The binder covers an exposed β-strand of the CinA C-terminal domain-containing protein from Pseudomonadota, together with the neighbouring loops and part of an adjacent helix. All structures and binding effects described here were computed, and none was measured.

Target sequence: MNKCCQLLAKKKLKVTFIESASAGYLAYHFSLNKNSGDILNGSLVCYDANLKVSILKISKKFLEKYSPESAEVTEQLVLKAKQIIDSDIFVGCTGLLKRGGSETKEKPVGTFFYCISYQNKLHHYRCVFNGTKKKKLEQLSRAISQSIIEVVKQK

Starting binder, an 87-residue minibinder: MWREIYNASNKEEMEKFMELLKDKIKGAEIISEENYEDIDGIEVSQLTFRYKDSKGRLIDVHVNLLHPDESLLEALKELKELVEASQ

A model of the two together, with the target as the first chain:
């Protein structure tokens, strides 16, 4: 976490999150860093599907076609947010923190999808994490932080 | 870019990932093996392999062992051997 926020501050890059099951955890975790005022633009918490429609204007037909926890919906969170928010980096995330979603044998509880936009390029990630709900979110935040570093340094 | 990430801290977790990965290792290519310390000082042993999904996309799979013991490192070696044997 600290290395990610330091790199973003050094490069003067702002990050915006679009969160679903993480419910603001990603922005919260970044906000704890002393550099947060320089690098954290904000977060949209579109926890329920209706907010993805009403705020981000993702079509109801698209959400009916794809699982709410999917690479496709996650990419749309980013693409739609880019139309209404100015930010250097966007991170969209959906996933299965607990039972009661779209879990399957191939997409178990603990599966997360995230998408990073930087310099008009998209990077797509799928993760499977184990442990308590809190431990899954900690792993997710660490994975996202590492991915941001890699994306920013490659370009 | 398309990437999948699996973090295992013990052999039980690695065995669960082997089941999820079984259909992804067929025809896959080893890309790299790395040992490093991550951004939080966690010791990581990483195997990266690449497979082609049903939509023709190239997917890099990172299998990360966190603070691995010998048993967990042996499981990663077995996965590498399965990927190599699938070619």
């Amino acid at each position: 976490m600290n290395k990610c926020c330091q790199l973003l501050a050094k490069k003067k890059l702002k990050v915006t999150f679009i969160e679903s099951a993480s419910a603001g955890y990603l922005a919260y975790h970044f906000s704890l860093n002393k550099n947060s005022g320089d690098i954290l633009n904000g977060s949209l918490v579109c926890y329920d599907a209706n907010l993805k429609v009403s705020i981000l204007k993702i079509s109801k037909k698209f959400l009916e076609k794809y699982s709410p926890e999917s690479a496709e919906v996650t990419e749309q969170l980013v693409l739609k947010a880019k139309q209404i928010i100015d930010s250097d980096i966007f991170v969209g995330c959906t996933g299965l923190l607990k039972r009661g979603g779209s879990e399957t044998k191939e997409k178990p509880v603990g599966t997360f999808f995230y998408c990073i936009s930087y310099q008009n390029k998209l990077h797509h990630y799928r993760c499977v994490f184990n442990g308590t709900k809190k431990k899954k979110l900690e792993q997710l935040s660490r994975a996202i932080s590492q991915s941001i570093i890699e994306v920013v340094k490659q370009k | 870019m398309w990437r999948e990430i699996y973090n295992a801290s013990n052999k039980e977790e690695m065995e669960k990932f082997m089941e999820l990965l079984k259909d992804k290792i067929k025809g896959a290519e080893i890309i790299s093996e790395e040992n490093y310390e991550d951004i939080d000082g966690i010791e990581v042993s990483q195997l990266t392999f690449r497979y082609k999904d049903s939509k023709g996309r190239l997917i890099d799979v990172h299998v990360n062992l966190l603070h691995p013991d010998e048993s967990l490192l042996e499981a990663l070696k077995e996965l590498k051997e399965l990927v190599e044997a699938s070619q």

In the starting model, the binder's first strand paired with the target strand, with M1, R3 and I5 making backbone hydrogen bonds to target residues L122, H124, R126 and V128. The binder's first helix lay against target residues E106, P108, V128 and N130. A binder loop carrying I39 and D40 reached the target helix around R142. Each step was compared with the reference, the best design up to that point.

## Step 1: E13Q/L20H

For E13Q/L20H, the model expected binding to fall. Both mutations lay in the binder's first helix. E13 had rested against target N130, whereas Q13 made no lasting contact. L20 had touched target E106, P108 and V128, but H20 reached only P108. The backbone hydrogen bond from binder I5 to target V128 and the salt bridge from binder R3 to target E150 also disappeared. Leucine may suit this partly nonpolar patch better than histidine, although the two mutations were not separated. The starting design remained the reference.

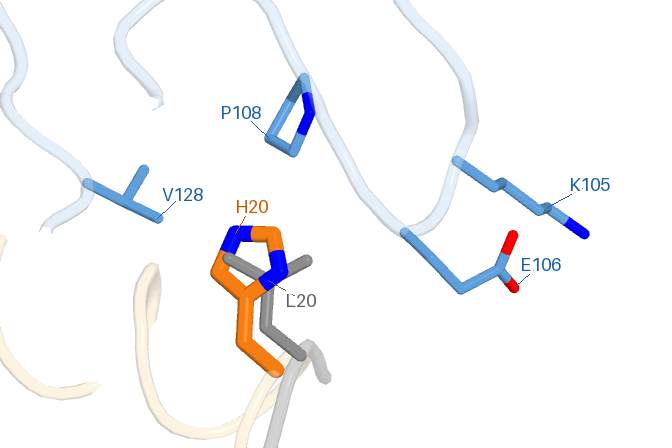
L20H near target K105, E106, P108 and V128, with the old side chain in gray, the new one in orange and target residues in blue. In every panel, a dashed line is a polar contact in that particular model; the description keeps to bonds found in a majority of the models.

## Step 2: I5Y/D40L

The I5Y/D40L variant showed much poorer predicted binding. Binder I5 had sat in the paired strand against target C127, and D40 had formed a salt bridge from its loop to target R142. The model could not place the variant reliably, so its contacts were unknown. Crowding by tyrosine and loss of the negative charge were both plausible causes. Neither mutation was kept.

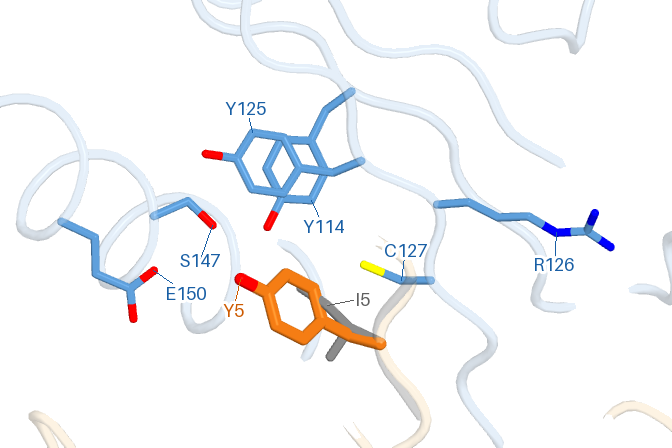
I5Y with target Y114, Y125, R126, C127, S147 and E150.

## Step 3: F17N

If F17N was made, binding to the target was predicted to be better. In the binder's first helix, F17 had leaned on target V128, while the smaller, polar N17 only grazed V128 and N130. The salt bridge from binder E19 to target K105 was lost as well.

The gains appeared at binder N7, which formed a backbone hydrogen bond with target V128, settled against F129 and hydrogen-bonded to Q139. Removing the bulky ring may have let the end of the binder strand approach the target and extend the pairing. F17N became the reference.

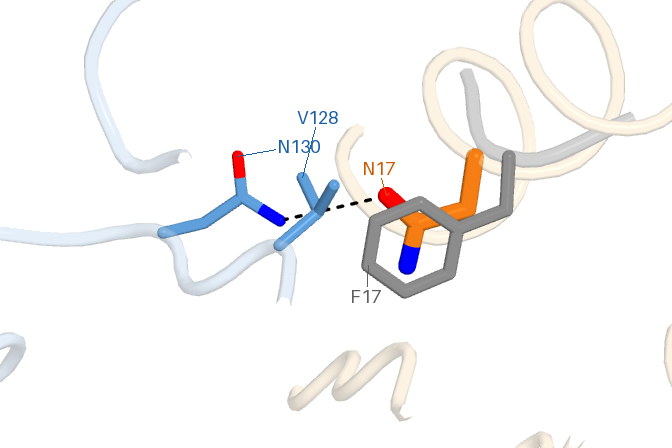
F17N beside target V128 and N130.

## Step 4: E4W/D38S

E4W/D38S was predicted to strongly disfavor complex formation. Binder position 4, in the first strand, lay against target R126 as either glutamate or tryptophan. Position 38, in the second strand, only brushed target R142 as either aspartate or serine. The contacts therefore did not explain the drop. Each mutation removed a negative charge near a target arginine, which may have mattered, and both were discarded.

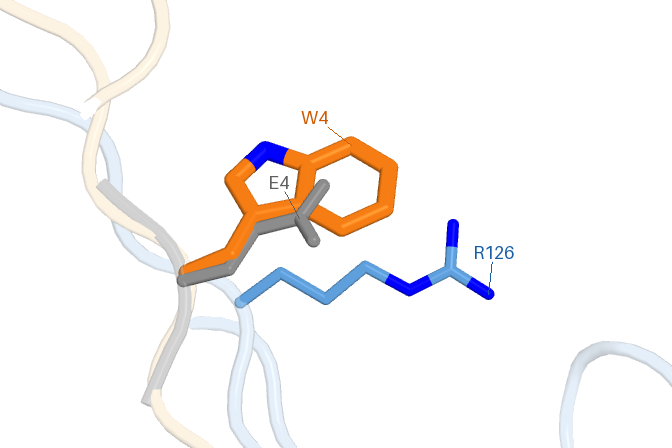
E4W next to target R126.

## Step 5: Y36F/E43P/Q87R

For Y36F/E43P/Q87R, the model expected binding to rise. These positions lay in the binder's second strand, third strand and C-terminus, and none made a steady target contact before or after. The one new contact was between binder I39 and target R142. Because positions 36 and 43 flank the loop carrying I39, the mutations may have adjusted its shape, but none could be credited individually. All three entered the reference.

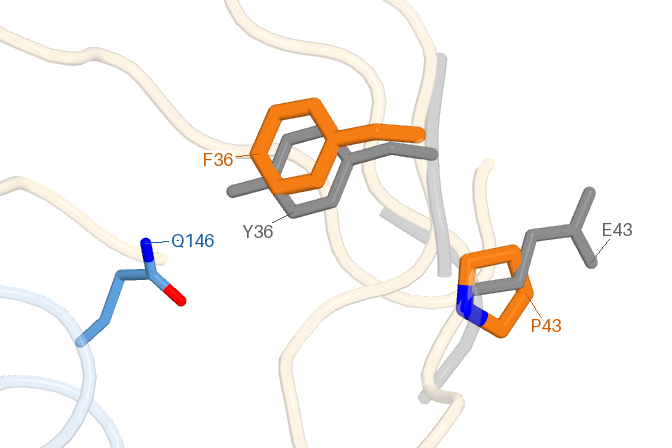
Y36F and E43P with target Q146.

## Step 6: K11R/E37L

The K11R/E37L variant showed better predicted binding. Binder position 11 lay in the first helix and position 37 in the second strand. Neither held a contact with the target in either design, so the interface offered no direct explanation. An effect on the binder's own fold or overall charge was possible. This variant became the reference.

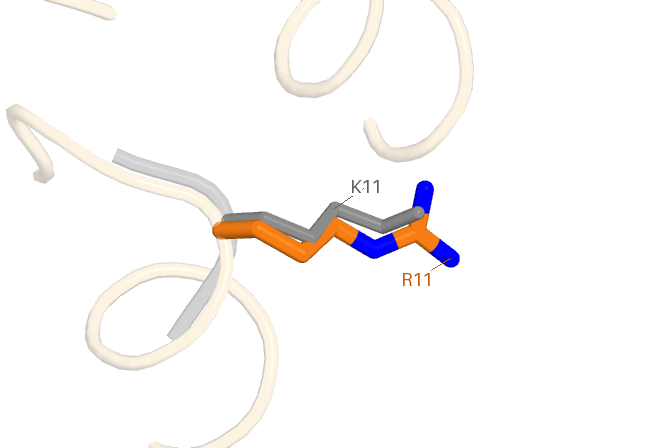
K11R, with no target residue close enough to be drawn.

## Step 7: E4H

If E4H was made, binding was predicted to be comparable. Histidine lay against target R126 as the binder's glutamate had, and an unfavorable approach between binder K24 and R126, both positive, disappeared. A negative charge at position 4 thus seemed dispensable. The large drop in step 4 more likely came from the bulk of tryptophan, from D38S, or from both. The reference kept E4.

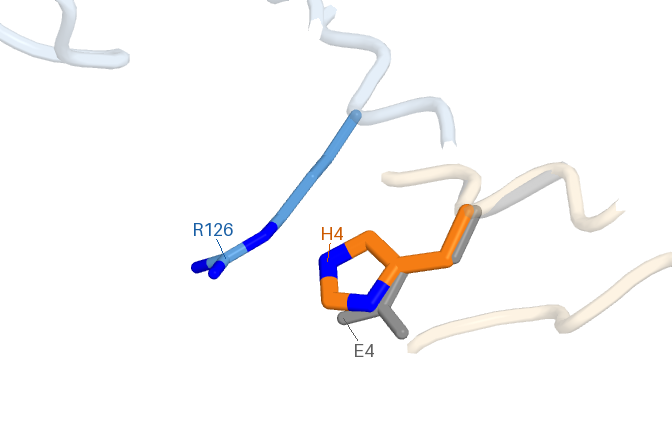
E4H next to target R126.

## Step 8: Y6F/E13R

Y6F/E13R likely disfavored complex formation in the model. The binder adopted a different pose, in which F6 lacked the contact that Y6 had made with target V128. Where binder E13 had touched target N130, R13 lay against V109 and close to the positive R99. Charge repulsion may have contributed, but with the whole binder repositioned, the loss could not be assigned to one residue. The reference was unchanged.

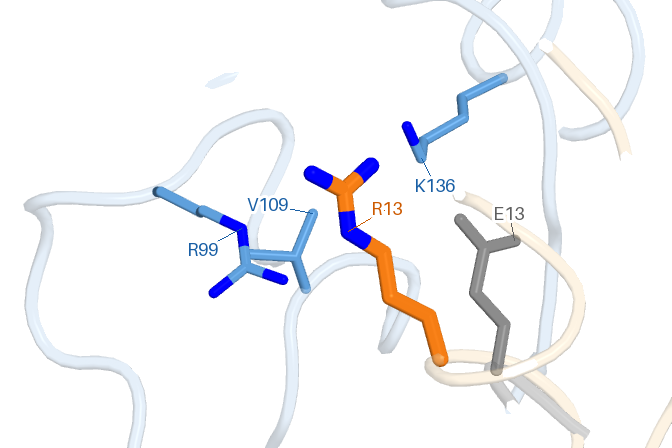
E13R with target R99, V109 and K136, the old binder superimposed on the new pose.

## Step 9: I31L/S86N

For I31L/S86N, the model expected binding to hold. Binder position 31, in the second strand, and position 86, in the second helix, made no persistent target contact before or after. Such modest changes away from the interface appeared to be tolerated, but they brought no advantage and were not retained.

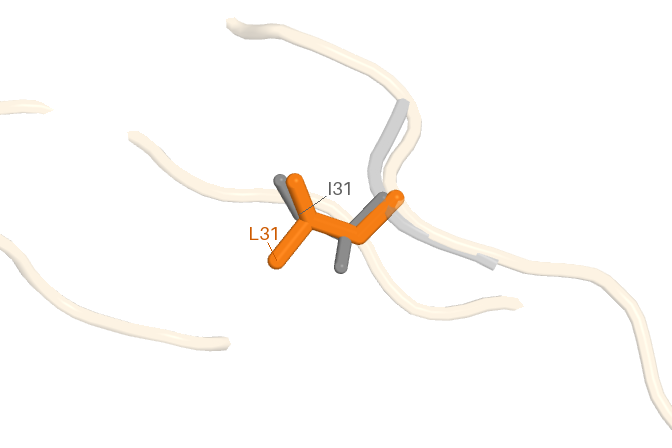
I31L, with no target residue near enough to be shown.

## Step 10: R3I/I5L/K16R

The R3I/I5L/K16R variant showed far poorer predicted binding. Binder I3 kept the backbone pairing and the contact with target Y125, but could not replace the arginine's salt bridge to E150. L5 made the same contacts as I5. In the binder helix, R16 preserved the hydrogen bond from K16 to target N130 but lost the contact with P108.

Binder N7 also lost its hydrogen bonds to target V128 and Q139. A salt bridge from binder K55 to target E72 appeared, but evidently did not compensate. The variant was set aside.

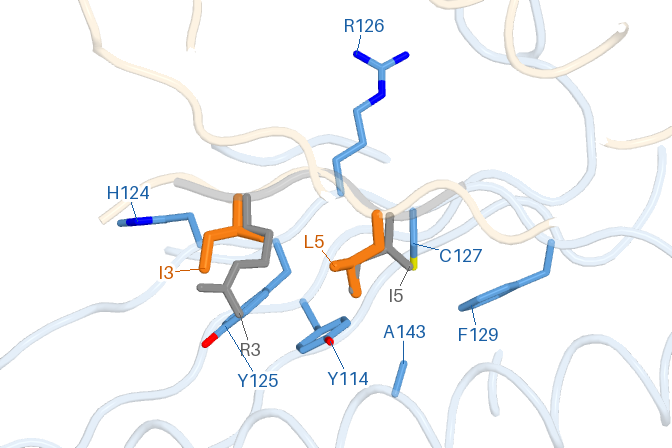
I5L and R3I among target Y114, H124, Y125, R126, C127, F129 and A143.

## Step 11: R3I/E13K/K16D

If R3I/E13K/K16D was made, binding was predicted to be much poorer. Binder position 3 again lost its salt bridge to target E150. In the binder helix, K13 scarcely reached target N130, and the short D16 gave up both P108 and N130. Target V128 lost its backbone bonds to binder I5 and N7 and its contact with Y6. Despite a few new bonds elsewhere, this end of the interface seemed to have loosened. The reference stood.

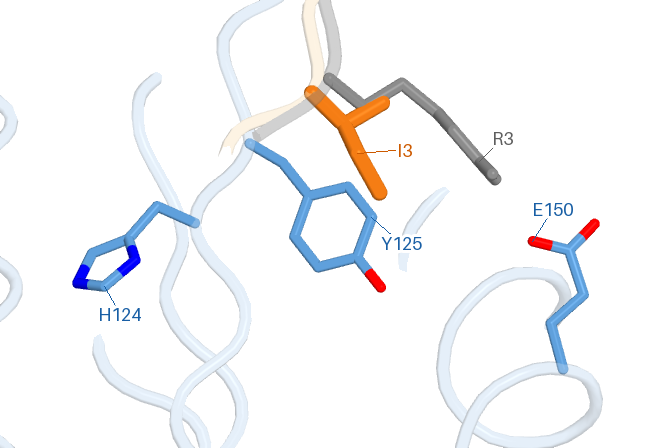
R3I with target H124, Y125 and E150.

## Step 12: I5Y/E13D

I5Y/E13D was expected to strongly disfavor complex formation. Binder Y5 retained the backbone pairing and the contact with target C127, and added one with Y125. D13 still touched target N130. Binder N7, however, lost its hydrogen bonds to target N130 and Q139. Both variants containing I5Y fared much worse, suggesting that the ring fitted poorly here, although it was never tested alone. Neither mutation was carried forward.

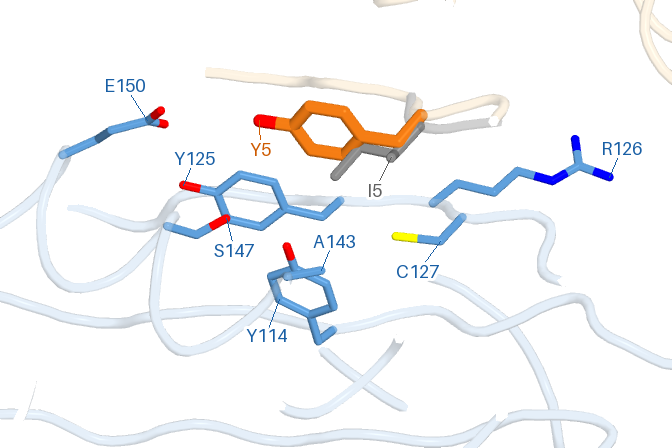
I5Y among target Y114, Y125, R126, C127, A143, S147 and E150.

## Step 13: N7F

For N7F, the model expected binding to fall sharply. Binder N7 had hydrogen-bonded through its backbone to target V128 and N130, and through its side chain to Q139. F7 kept only the contact with target F129, while binder I39 and D40 no longer packed against target R142. Phenylalanine has no polar group to offer Q139, and its bulk probably displaced the backbone. This single mutation gave direct evidence for the value of N7, which was retained.

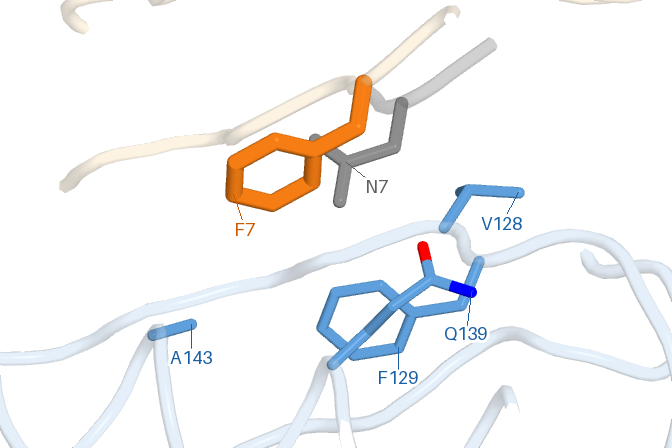
N7F with target V128, F129, Q139 and A143.

## Step 14: M1H/Y6Q

The M1H/Y6Q variant showed poorer predicted binding. Binder M1 had paired with target L122 and H124 and lain across H123 and Y125. H1 kept only the backbone bond to H124. Binder Q6 still touched target V128, and N17 gained a hydrogen bond to target N130. The contacts pointed toward fraying at the start of the strand, where flexible methionine may fit the target's rings better. Both mutations were dropped.

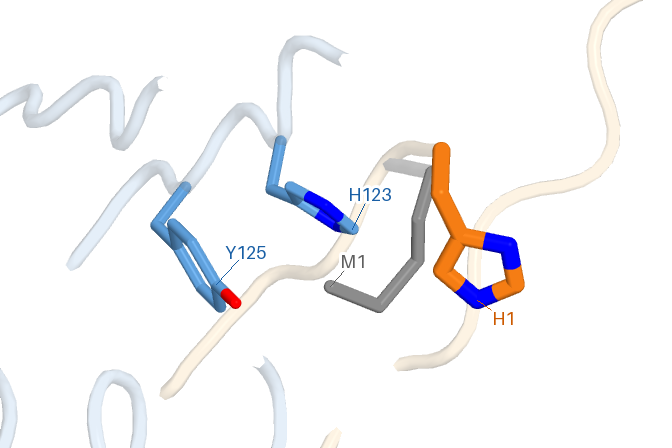
M1H beside target H123 and Y125.

## Step 15: N17H/I39T/I42Q

If N17H/I39T/I42Q was made, binding was predicted to be poorer. Binder H17 made firmer contacts than N17, resting on target V128 and hydrogen-bonding to N130. However, binder I39 and I42 had both packed against target R142, with I39 also touching S145. T39 made only glancing contact with R142, and Q42 had no steady contact. Arginine's long side chain offers a surface for nonpolar packing, and losing that packing may have outweighed any gain at position 17. The reference was kept.

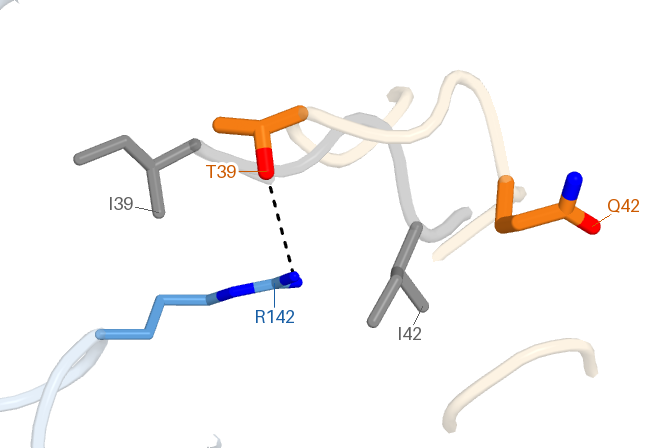
I39T and I42Q near target R142, the old binder superimposed on the new pose.

## Step 16: R3Y/I5V/Y6Q

R3Y/I5V/Y6Q was predicted to strongly disfavor complex formation. Binder Y3 added a contact with target H123 but lost the salt bridge to E150. V5 kept the contacts of I5, whereas Q6 lost touch with target V128. Pairing weakened at both ends of the binder strand, as M1 lost its backbone bond to target L122 and N7 lost those to V128 and N130. The reference was unchanged.

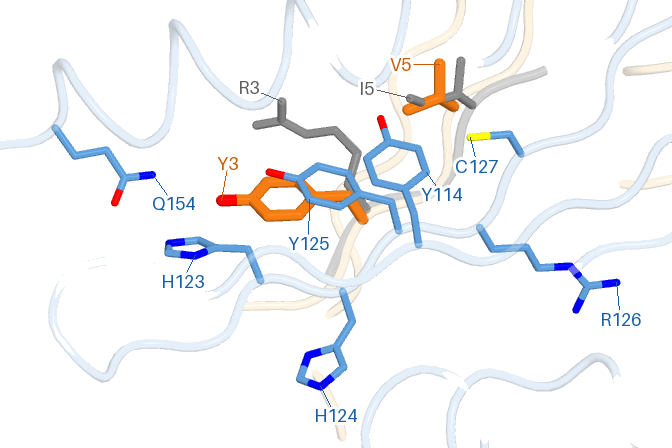
I5V and R3Y with target Y114, H123, H124, Y125, R126, C127 and Q154.

## The resulting design

The best design was that of step 6, carrying K11R/F17N/Y36F/E37L/E43P/Q87R. Its predicted binding was far better than that of the starting design, and its interface was modelled with confidence.

Final binder: MWREIYNASNREEMEKNMELLKDKIKGAEIISEENFLDIDGIPVSQLTFRYKDSKGRLIDVHVNLLHPDESLLEALKELKELVEASR

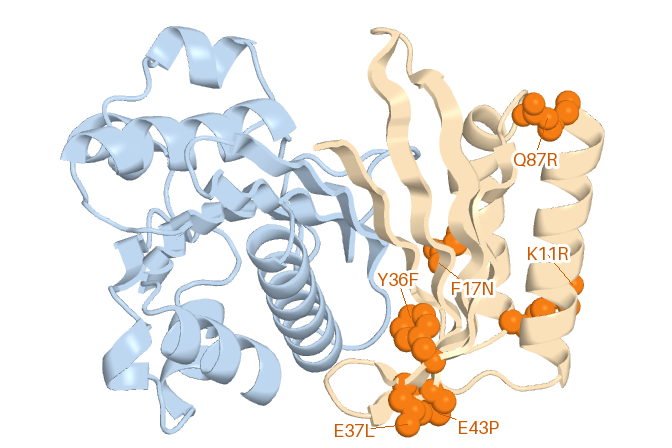
The whole final complex, with the target in pale blue, the binder in pale orange and side chains that differ from the start as orange spheres.

The predictions favored a binder strand paired along the target from L122 to N130. The clearest side-chain preferences were asparagine at binder position 7, reaching target Q139, and asparagine over phenylalanine at position 17. Combined mutations gave less direct support for methionine at position 1 against target H123 and Y125, arginine at position 3 opposite E150, and isoleucine at position 5 against C127. Position 4 accepted glutamate or histidine.

Beside the strand, the favored design placed binder Y6 on target V128, E13 and K16 near N130, and L20 on the patch around P108. It surrounded target R142 with the acidic D38 and D40 and the nonpolar I39 and I42.

The predictions argued against phenylalanine at binder position 7 and, less directly, against tyrosine at position 5, removal of the charge at position 3, and polar replacements at positions 39 and 42. New contacts elsewhere did not rescue variants that lost the hydrogen bonds of N7.